# Single edits to a minibinder against an IPT/TIG domain-containing protein

The target is a bacterial IPT/TIG domain-containing protein.

Target sequence: MDFVLTSGDQAVFNPGFAPAIVVAPAGVLTGSGSATVSGLPVCVQGDEVSVVVTAAYTTPTFPQPGAGILTITGLAPDQVATMSTSGGRPVLLKGSTFQARMQVVAPASNPSSVDTVPVYSGAGTFITSNTVTRAG

Starting binder sequence: SEEEERERARRRFMEAVREALRLQVRAGAISREEAAETERLAERFAEGASAENLRYYAGPHEMLIRYYRRRLAQ

A model of the two together, with the target as the first chain:
Amino acid sequence: MDFVLTSGDQAVFNPGFAPAIVVAPAGVLTGSGSATVSGLPVCVQGDEVSVVVTAAYTTPTFPQPGAGILTITGLAPDQVATMSTSGGRPVLLKGSTFQARMQVVAPASNPSSVDTVPVYSGAGTFITSNTVTRAG
Amino acid sequence: SEEEERERARRRFMEAVREALRLQVRAGAISREEAAETERLAERFAEGASAENLRYYAGPHEMLIRYYRRRLAQ
Repeated sequence: MDFVLTSGDQAVFNPGFAPAIVVAPAGVLTGSGSATVSGLPVCVQGDEVSVVVTAAYTTPTFPQPGAGILTITGLAPDQVATMSTSGGRPVLLKGSTFQARMQVVAPASNPSSVDTVPVYSGAGTFITSNTVTRAG
Repeated sequence: SEEEERERARRRFMEAVREALRLQVRAGAISREEAAETERLAERFAEGASAENLRYYAGPHEMLIRYYRRRLAQ
């Protein structure tokens, strides 16, 4: 049992994508469920794929910032309802932490070299304005 | 014009990304599927980026391309 995610809820990415440090705004979920909570469509499994966030990053070796794109790559079991669906898809829940990746689109650098790592792994959490409606 | 400059910067940026991805695939650093996803995300990034940001990244991409060309030549 946890709070149901709705359209407009946020995905907040942790800054630590070790060894990278990431700076990014929160991502915004678009709920595609048929049900609503306080007039907002609920989020269902698959909606997390629409979260795509531009980030800047550095590493200790590469202090000149690069750029990457943050995505959610896996949900925790407590973030997907097992007993509640909308339109045949499980409802998404606040839960604990999701898995994330930053795919590098422009490498961080230093005066003599560049970051050759193509992807960094990290995590994040959901924040919801829903303080009432829970599901399981 | 400002829009022409941005479009030129975007095209140059995407050309560099595609070349870097091609070399990374040849080098075995990423898969073809990973390269395709990165290209799609880079296009989305470039649509929202300023000309100044797009030009800023030209140098680092050139460095990355040189790195993989040297690696592949061995």

All structures and binding changes here are computed rather than measured, with each outcome reflecting how a prediction model rates that variant's interface.

## Trial 1: Ile30 to Tyr

Binder Ile30, a loop residue resting against target Pro118, becomes tyrosine. Predicted affinity is far lower than for the parent, meaning the best design so far, which an edit replaces only by improving on it. The variant cannot be placed on the target with confidence, perhaps because the ring is too bulky for this spot.

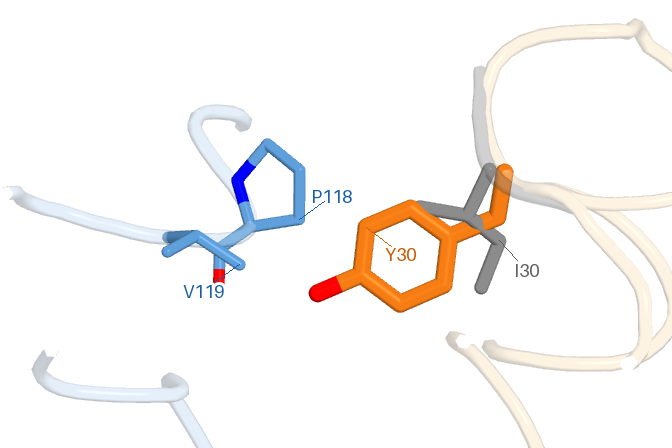
Ile30 to Tyr is overlaid on the parent's pose, with the old side chain gray, the new one orange, and target Pro118 and Val119 blue. The close-ups each come from a single predicted structure, whose polar contacts are dashed; the text goes by what most predictions agree on, which may be fewer bonds.

## Trial 2: Leu64 to Ala

In the binder's third helix, Leu64 lies against target Val114 and Thr116. Shortening it to alanine is predicted to destabilize the complex severely. No reliable binding arrangement emerges, which suggests that the helix needs more nonpolar surface here than a methyl group supplies.

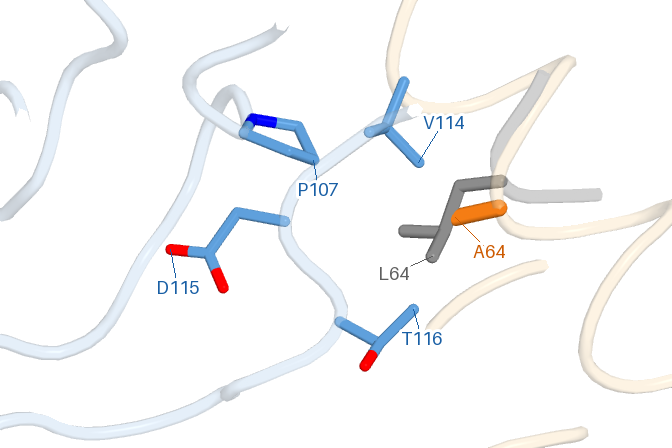
Leu64 to Ala is shown with target Pro107, Val114, Asp115 and Thr116.

## Trial 3: Pro60 to Gln

Glutamine replaces binder Pro60, which touches target Pro107 from the third helix. The modelled interface improves, and this variant becomes the parent. Gln60 keeps the packing and adds hydrogen bonds to the target's Pro107 backbone and to Ser109. Its amide probably suits the exposed polar groups of this target loop. Removing proline, which lacks the backbone hydrogen a helix uses for bonding, may also help.

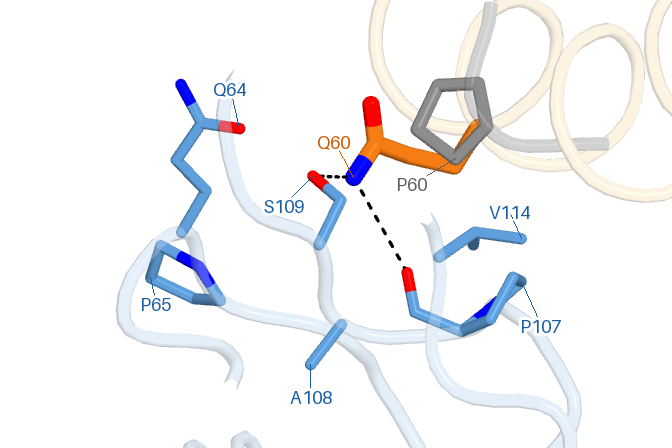
Pro60 to Gln appears among target residues including Pro65, Pro107 and Ser109.

## Trial 4: Tyr57 to Leu

Tyr57, also in the binder's third helix, covers target Gly66, Ala67 and Ala106. With leucine in its place, the design is predicted to bind much worse. Leucine reaches the same residues, so the contacts alone do not explain the loss. Glycine and alanine leave a shallow surface, which a flat ring may cover better than a branched chain.

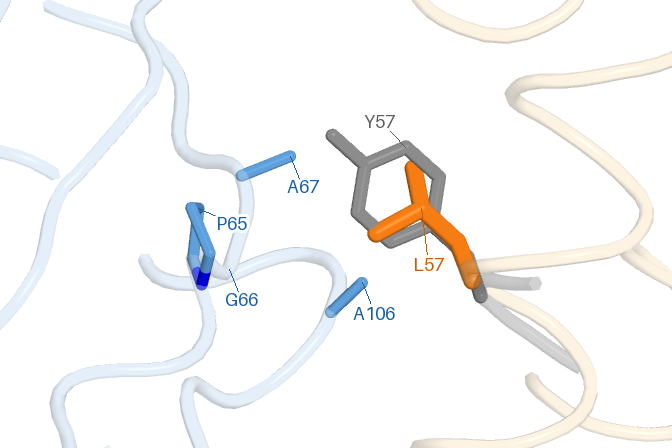
Tyr57 to Leu is drawn with target Pro65, Gly66, Ala67 and Ala106.

## Trial 5: Glu7 to Arg

This edit reverses the charge of Glu7, a residue in the binder's first helix with no consistent target contact. The predicted effect is negative. Arginine forms no lasting contact either, leaving the cause unclear. It might repel the nearby arginines of its own helix.

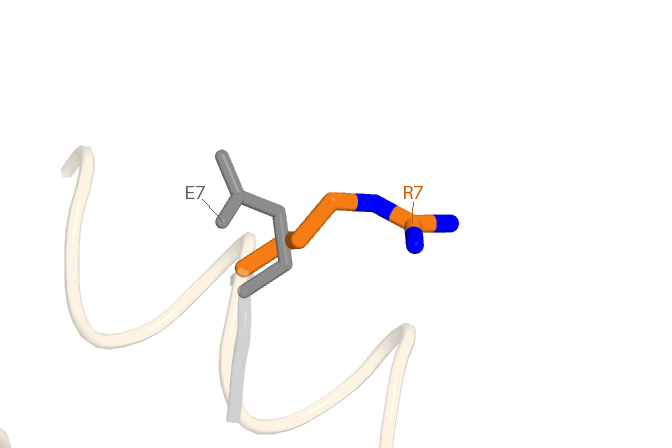
Glu7 to Arg is shown with no target residue close enough to draw.

## Trial 6: Ile30 to Val

The binder's loop residue Ile30, next to target Pro118, is trimmed to valine. Predicted affinity is essentially unchanged, and the parent keeps isoleucine. Valine still meets Pro118, so a slightly smaller branched side chain appears sufficient.

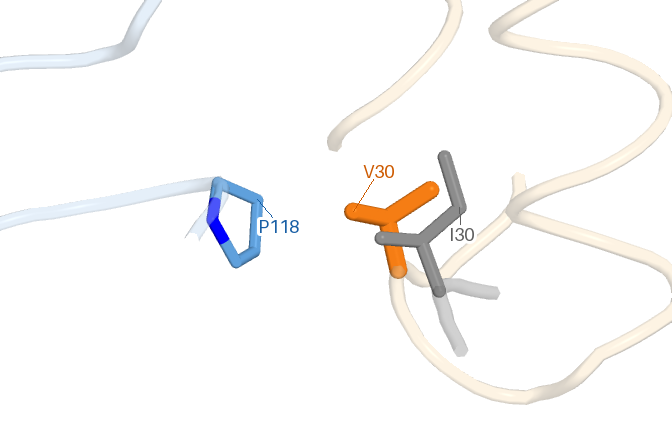
Ile30 to Val is seen beside target Pro118.

## Trial 7: Leu41 to Met

Methionine replaces Leu41, which sits in the binder's second helix against target Ile69 and Gln103. The modelled interface deteriorates. Both contacts persist and so offer no clear explanation, though the compact leucine may fit these target strands more snugly than a flexible chain does.

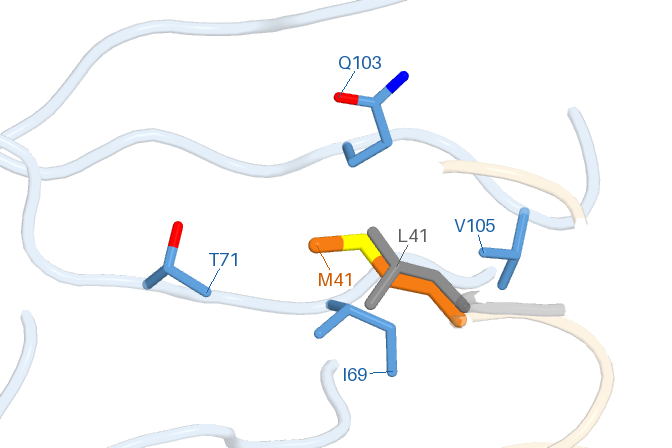
Leu41 to Met is shown with target Ile69, Thr71, Gln103 and Val105.

## Trial 8: Leu64 to Ile

Binder Leu64, which in the current parent contacts target Pro107, Val114 and Thr116, becomes its isomer isoleucine. Predicted affinity is much lower, and the binder's placement becomes uncertain. Since size and hydrophobicity hardly change, shape is the likely cause. Isoleucine branches next to the backbone, which restricts its orientations in a helix and shifts its bulk away from the tip.

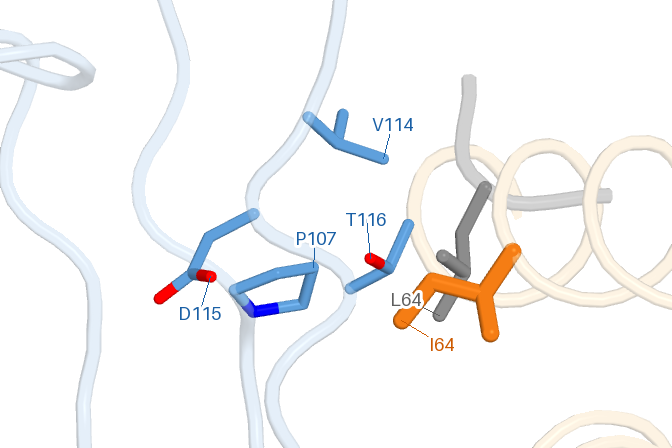
Leu64 to Ile appears with target Pro107, Val114, Asp115 and Thr116.

## Trial 9: Phe45 to Ala

From the binder's second helix, Phe45 spans target Thr54, Ala67 and Val105. Changing it to alanine has a strongly negative predicted effect. Ala45 only grazes target Thr54, Ile69 and Val105, so the ring probably provides nonpolar packing across the strands that a small residue cannot.

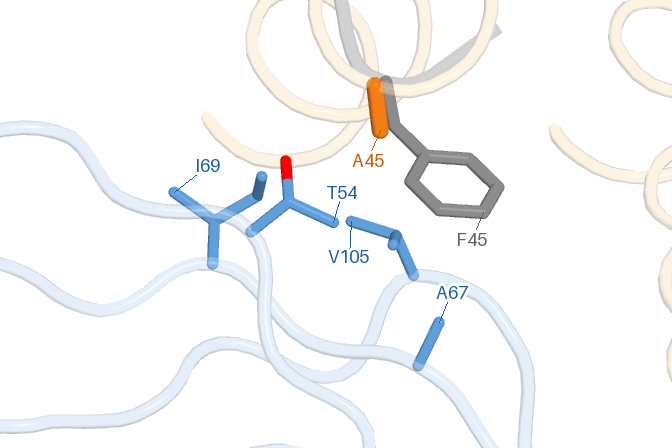
Phe45 to Ala is drawn with target Thr54, Ala67, Ile69 and Val105.

## Trial 10: Arg44 to Lys

Lysine replaces binder Arg44, which leans on target Val52 from the second helix. The variant is predicted to bind about as well as the parent and is not carried forward. Lysine keeps the charge but has no persistent target contact, suggesting that touching Val52 contributes little.

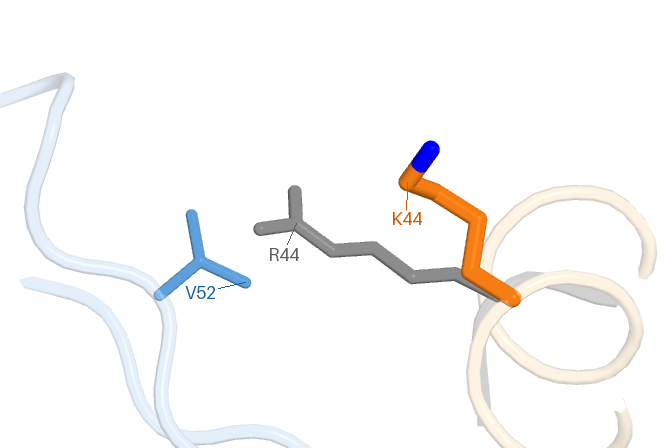
Arg44 to Lys is shown near target Val52.

## Trial 11: Thr38 to Val

Thr38, in the binder's second helix, forms a hydrogen bond with target Gln103. Valine, which swaps its hydroxyl for a methyl, is predicted to destabilize the complex greatly. Val38 touches Gln103 but cannot make that bond, and binder Ile30 also loses contact with target Pro118. The hydroxyl may help position this part of the binder.

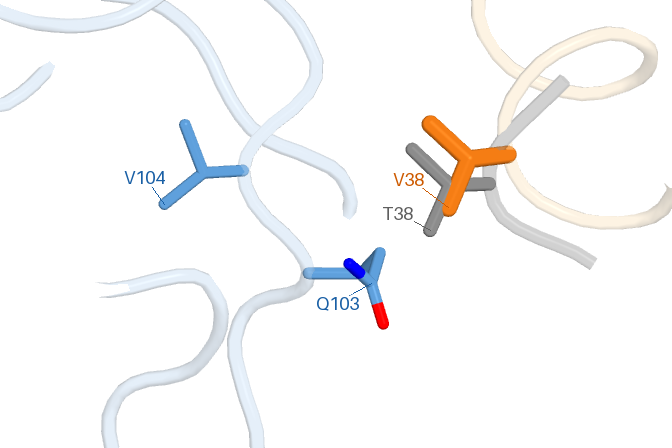
Thr38 to Val is seen with target Gln103 and Val104.

## Trial 12: Leu41 to Trp

Binder Leu41, against target Ile69 and Gln103, is enlarged to tryptophan. The modelled interface deteriorates sharply. On the target, the ring keeps Ile69 but trades Gln103 for Val52, which binder Arg44 no longer touches. As trial 10 suggests that the Arg44 contact is dispensable, a poor fit of the ring itself is the likelier cause.

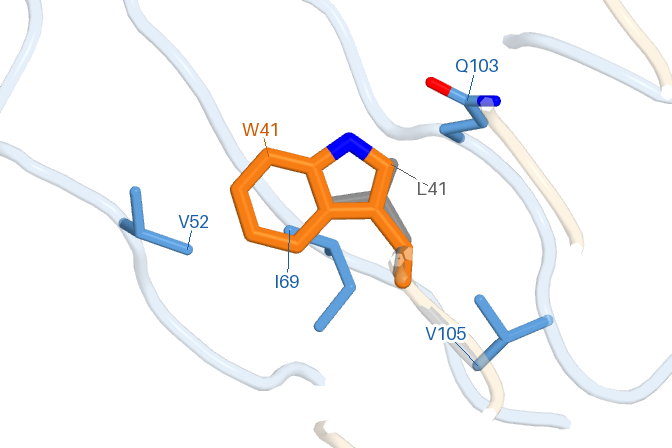
Leu41 to Trp appears with target Val52, Ile69, Gln103 and Val105.

## Trial 13: Arg12 to Glu

Glutamate replaces Arg12, which lies in the binder's first helix without a stable target contact. Predicted affinity is higher, and the edit joins Gln60 in the parent. Glu12 does not engage the target either, so contacts cannot account for the gain. Less positive charge may suit this arginine-rich helix, a reading consistent with trial 5.

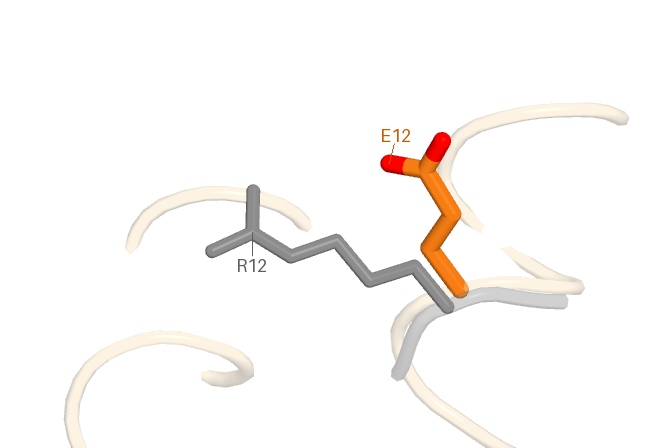
Arg12 to Glu is shown with no target residue within drawing range.

## Trial 14: Leu64 to Met

Binder Leu64, touching target Val114 and Thr116 in this parent, becomes methionine. The edit is predicted to stabilize the complex and is carried forward. Met64 retains both contacts and reaches target Pro107, although leucine also did so in an earlier parent. Taken with the alanine and isoleucine results, this suggests that the site favors a long nonpolar chain with no branch beside the backbone.

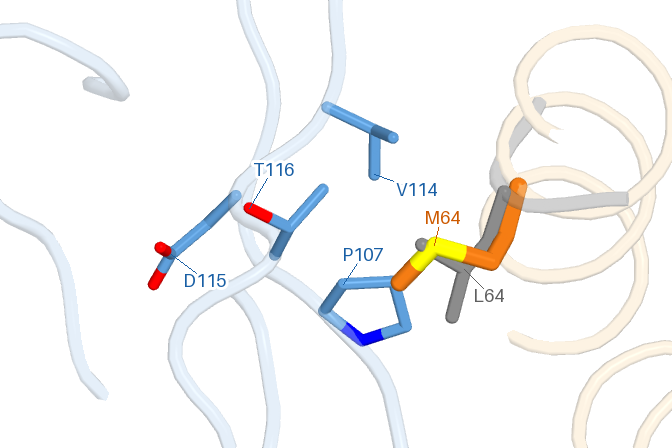
Leu64 to Met is drawn with target Pro107, Val114, Asp115 and Thr116.

## Trial 15: Tyr56 to Met

Methionine replaces Tyr56, which hydrogen-bonds from the binder's third helix to the backbone of target Pro65. The variant is predicted to bind far worse. Met56 merely brushes target Gln64 and Pro65, while binder Gln60 gains a hydrogen bond to the Pro65 backbone. That bond apparently cannot make up for losing the tyrosine's ring and hydroxyl.

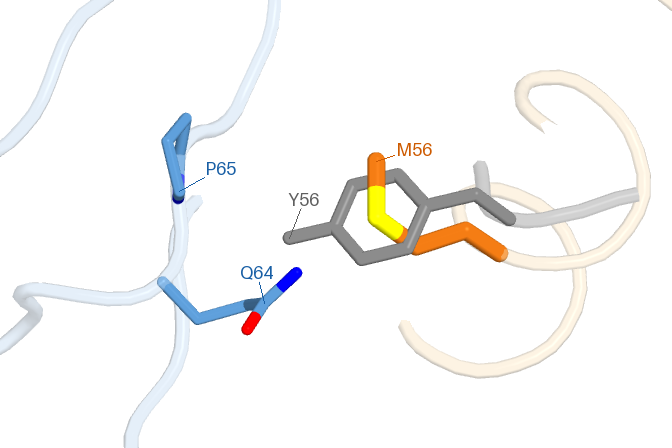
Tyr56 to Met is shown beside target Gln64 and Pro65.

## Trial 16: Tyr68 to Thr

Tyr68, in the binder's third helix, has only a glancing contact with target Thr116. With threonine here, predicted affinity is far lower, and no dependable pose is found. So light a contact hardly explains the result. The ring may support the binder's own fold, or threonine may weaken the helix.

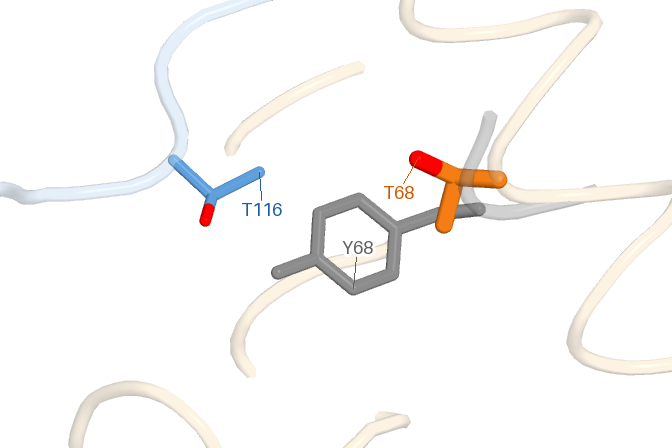
Tyr68 to Thr is overlaid on the parent's pose near target Thr116.

## Trial 17: Tyr56 to Glu

Binder Tyr56, with its hydrogen bond to the target's Pro65 backbone, now becomes glutamate. The predicted effect is large and negative. Glu56 bonds to target Gln64 instead. A charged carboxylate cannot donate a hydrogen bond to a backbone carbonyl, so this result, like that for methionine, points to a need for tyrosine's donor group, its ring, or both.

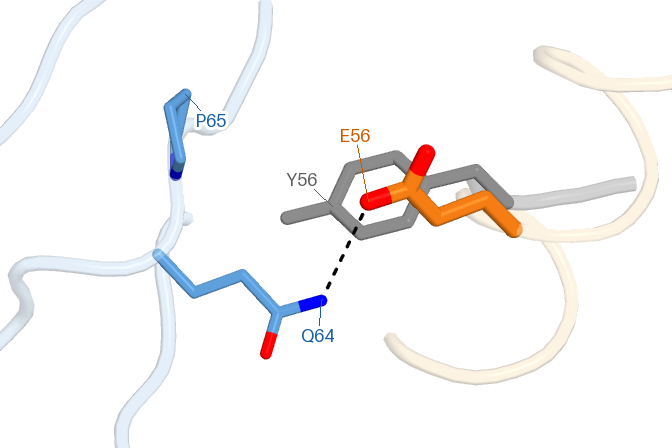
Tyr56 to Glu appears with target Gln64 and Pro65.

## Trial 18: Ile30 to Trp

Tryptophan replaces Ile30 where the binder's loop meets target Pro118. The modelled interface deteriorates greatly, even though Trp30 still contacts Pro118. With valine tolerated and both aromatic replacements disfavored, the position probably has room only for a compact side chain.

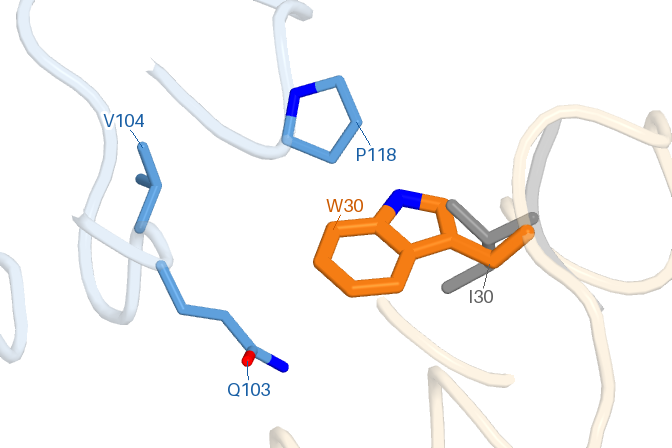
Ile30 to Trp is drawn with target Gln103, Val104 and Pro118.

## Trial 19: Thr38 to Val

Binder Thr38, still hydrogen-bonded to target Gln103, is changed to valine in a parent that now includes Glu12 and Met64. The variant is predicted to bind worse, by a smaller margin than in trial 11. Simple packing on Gln103 again replaces the bond. A loss in both backgrounds supports the inference that the hydroxyl matters.

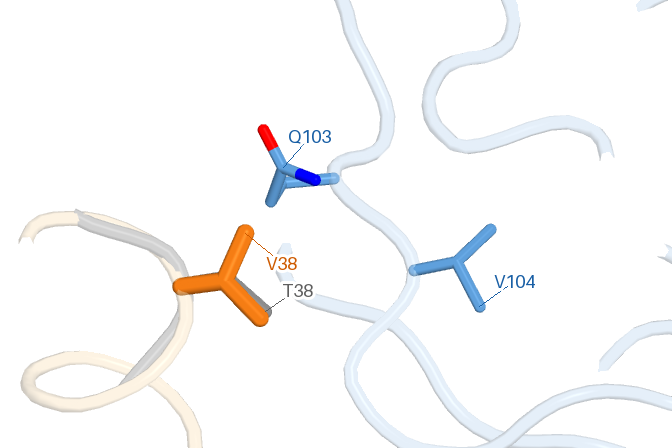
Thr38 to Val is shown alongside target Gln103 and Val104.

## The design with Arg12 to Glu, Pro60 to Gln and Leu64 to Met

The best design carries these three edits. Its interface is modelled with confidence, and its predicted affinity is far higher than that of the starting binder.

Final binder sequence: SEEEERERARREFMEAVREALRLQVRAGAISREEAAETERLAERFAEGASAENLRYYAGQHEMMIRYYRRRLAQ

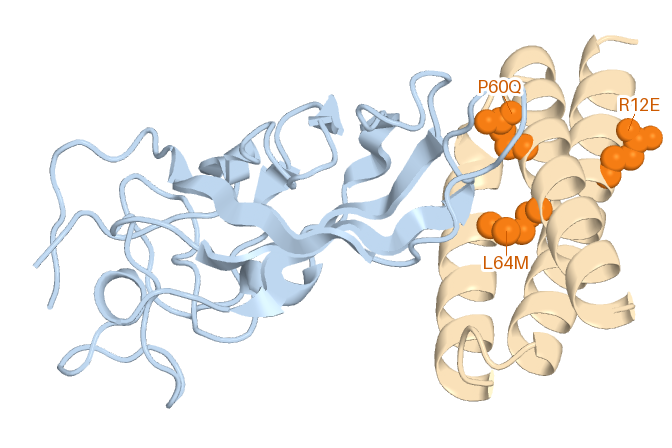
The whole final complex shows the target in pale blue and the binder in pale orange, with the changed side chains Glu12, Gln60 and Met64 as orange spheres.

## What the predictions favor against this target

The binder's second and third helices carry most of the modelled interface. Over the target's strands, the predictions favor aromatic rings at binder Phe45 and Tyr57, with a medium-sized leucine at position 41. Against the target loop bearing Pro107, Val114 and Thr116, they favor a long nonpolar side chain at binder position 64, with methionine ahead of leucine.

The preferred polar groups each have a specific partner: binder Thr38 bonds to target Gln103, binder Tyr56 to the target's Pro65 backbone, and binder Gln60 to the target's Pro107 backbone and Ser109. Elsewhere on the binder, position 30 suits isoleucine or valine, and position 44 accepts arginine or lysine. Glu7, Glu12 and Tyr68 are favored over the alternatives tried despite little or no target contact.

The predictions argue against bulky rings at binder positions 30 and 41, alanine or isoleucine at 64, removing the hydroxyl at 38, and giving up the aromatic residues at 45, 56, 57 and 68.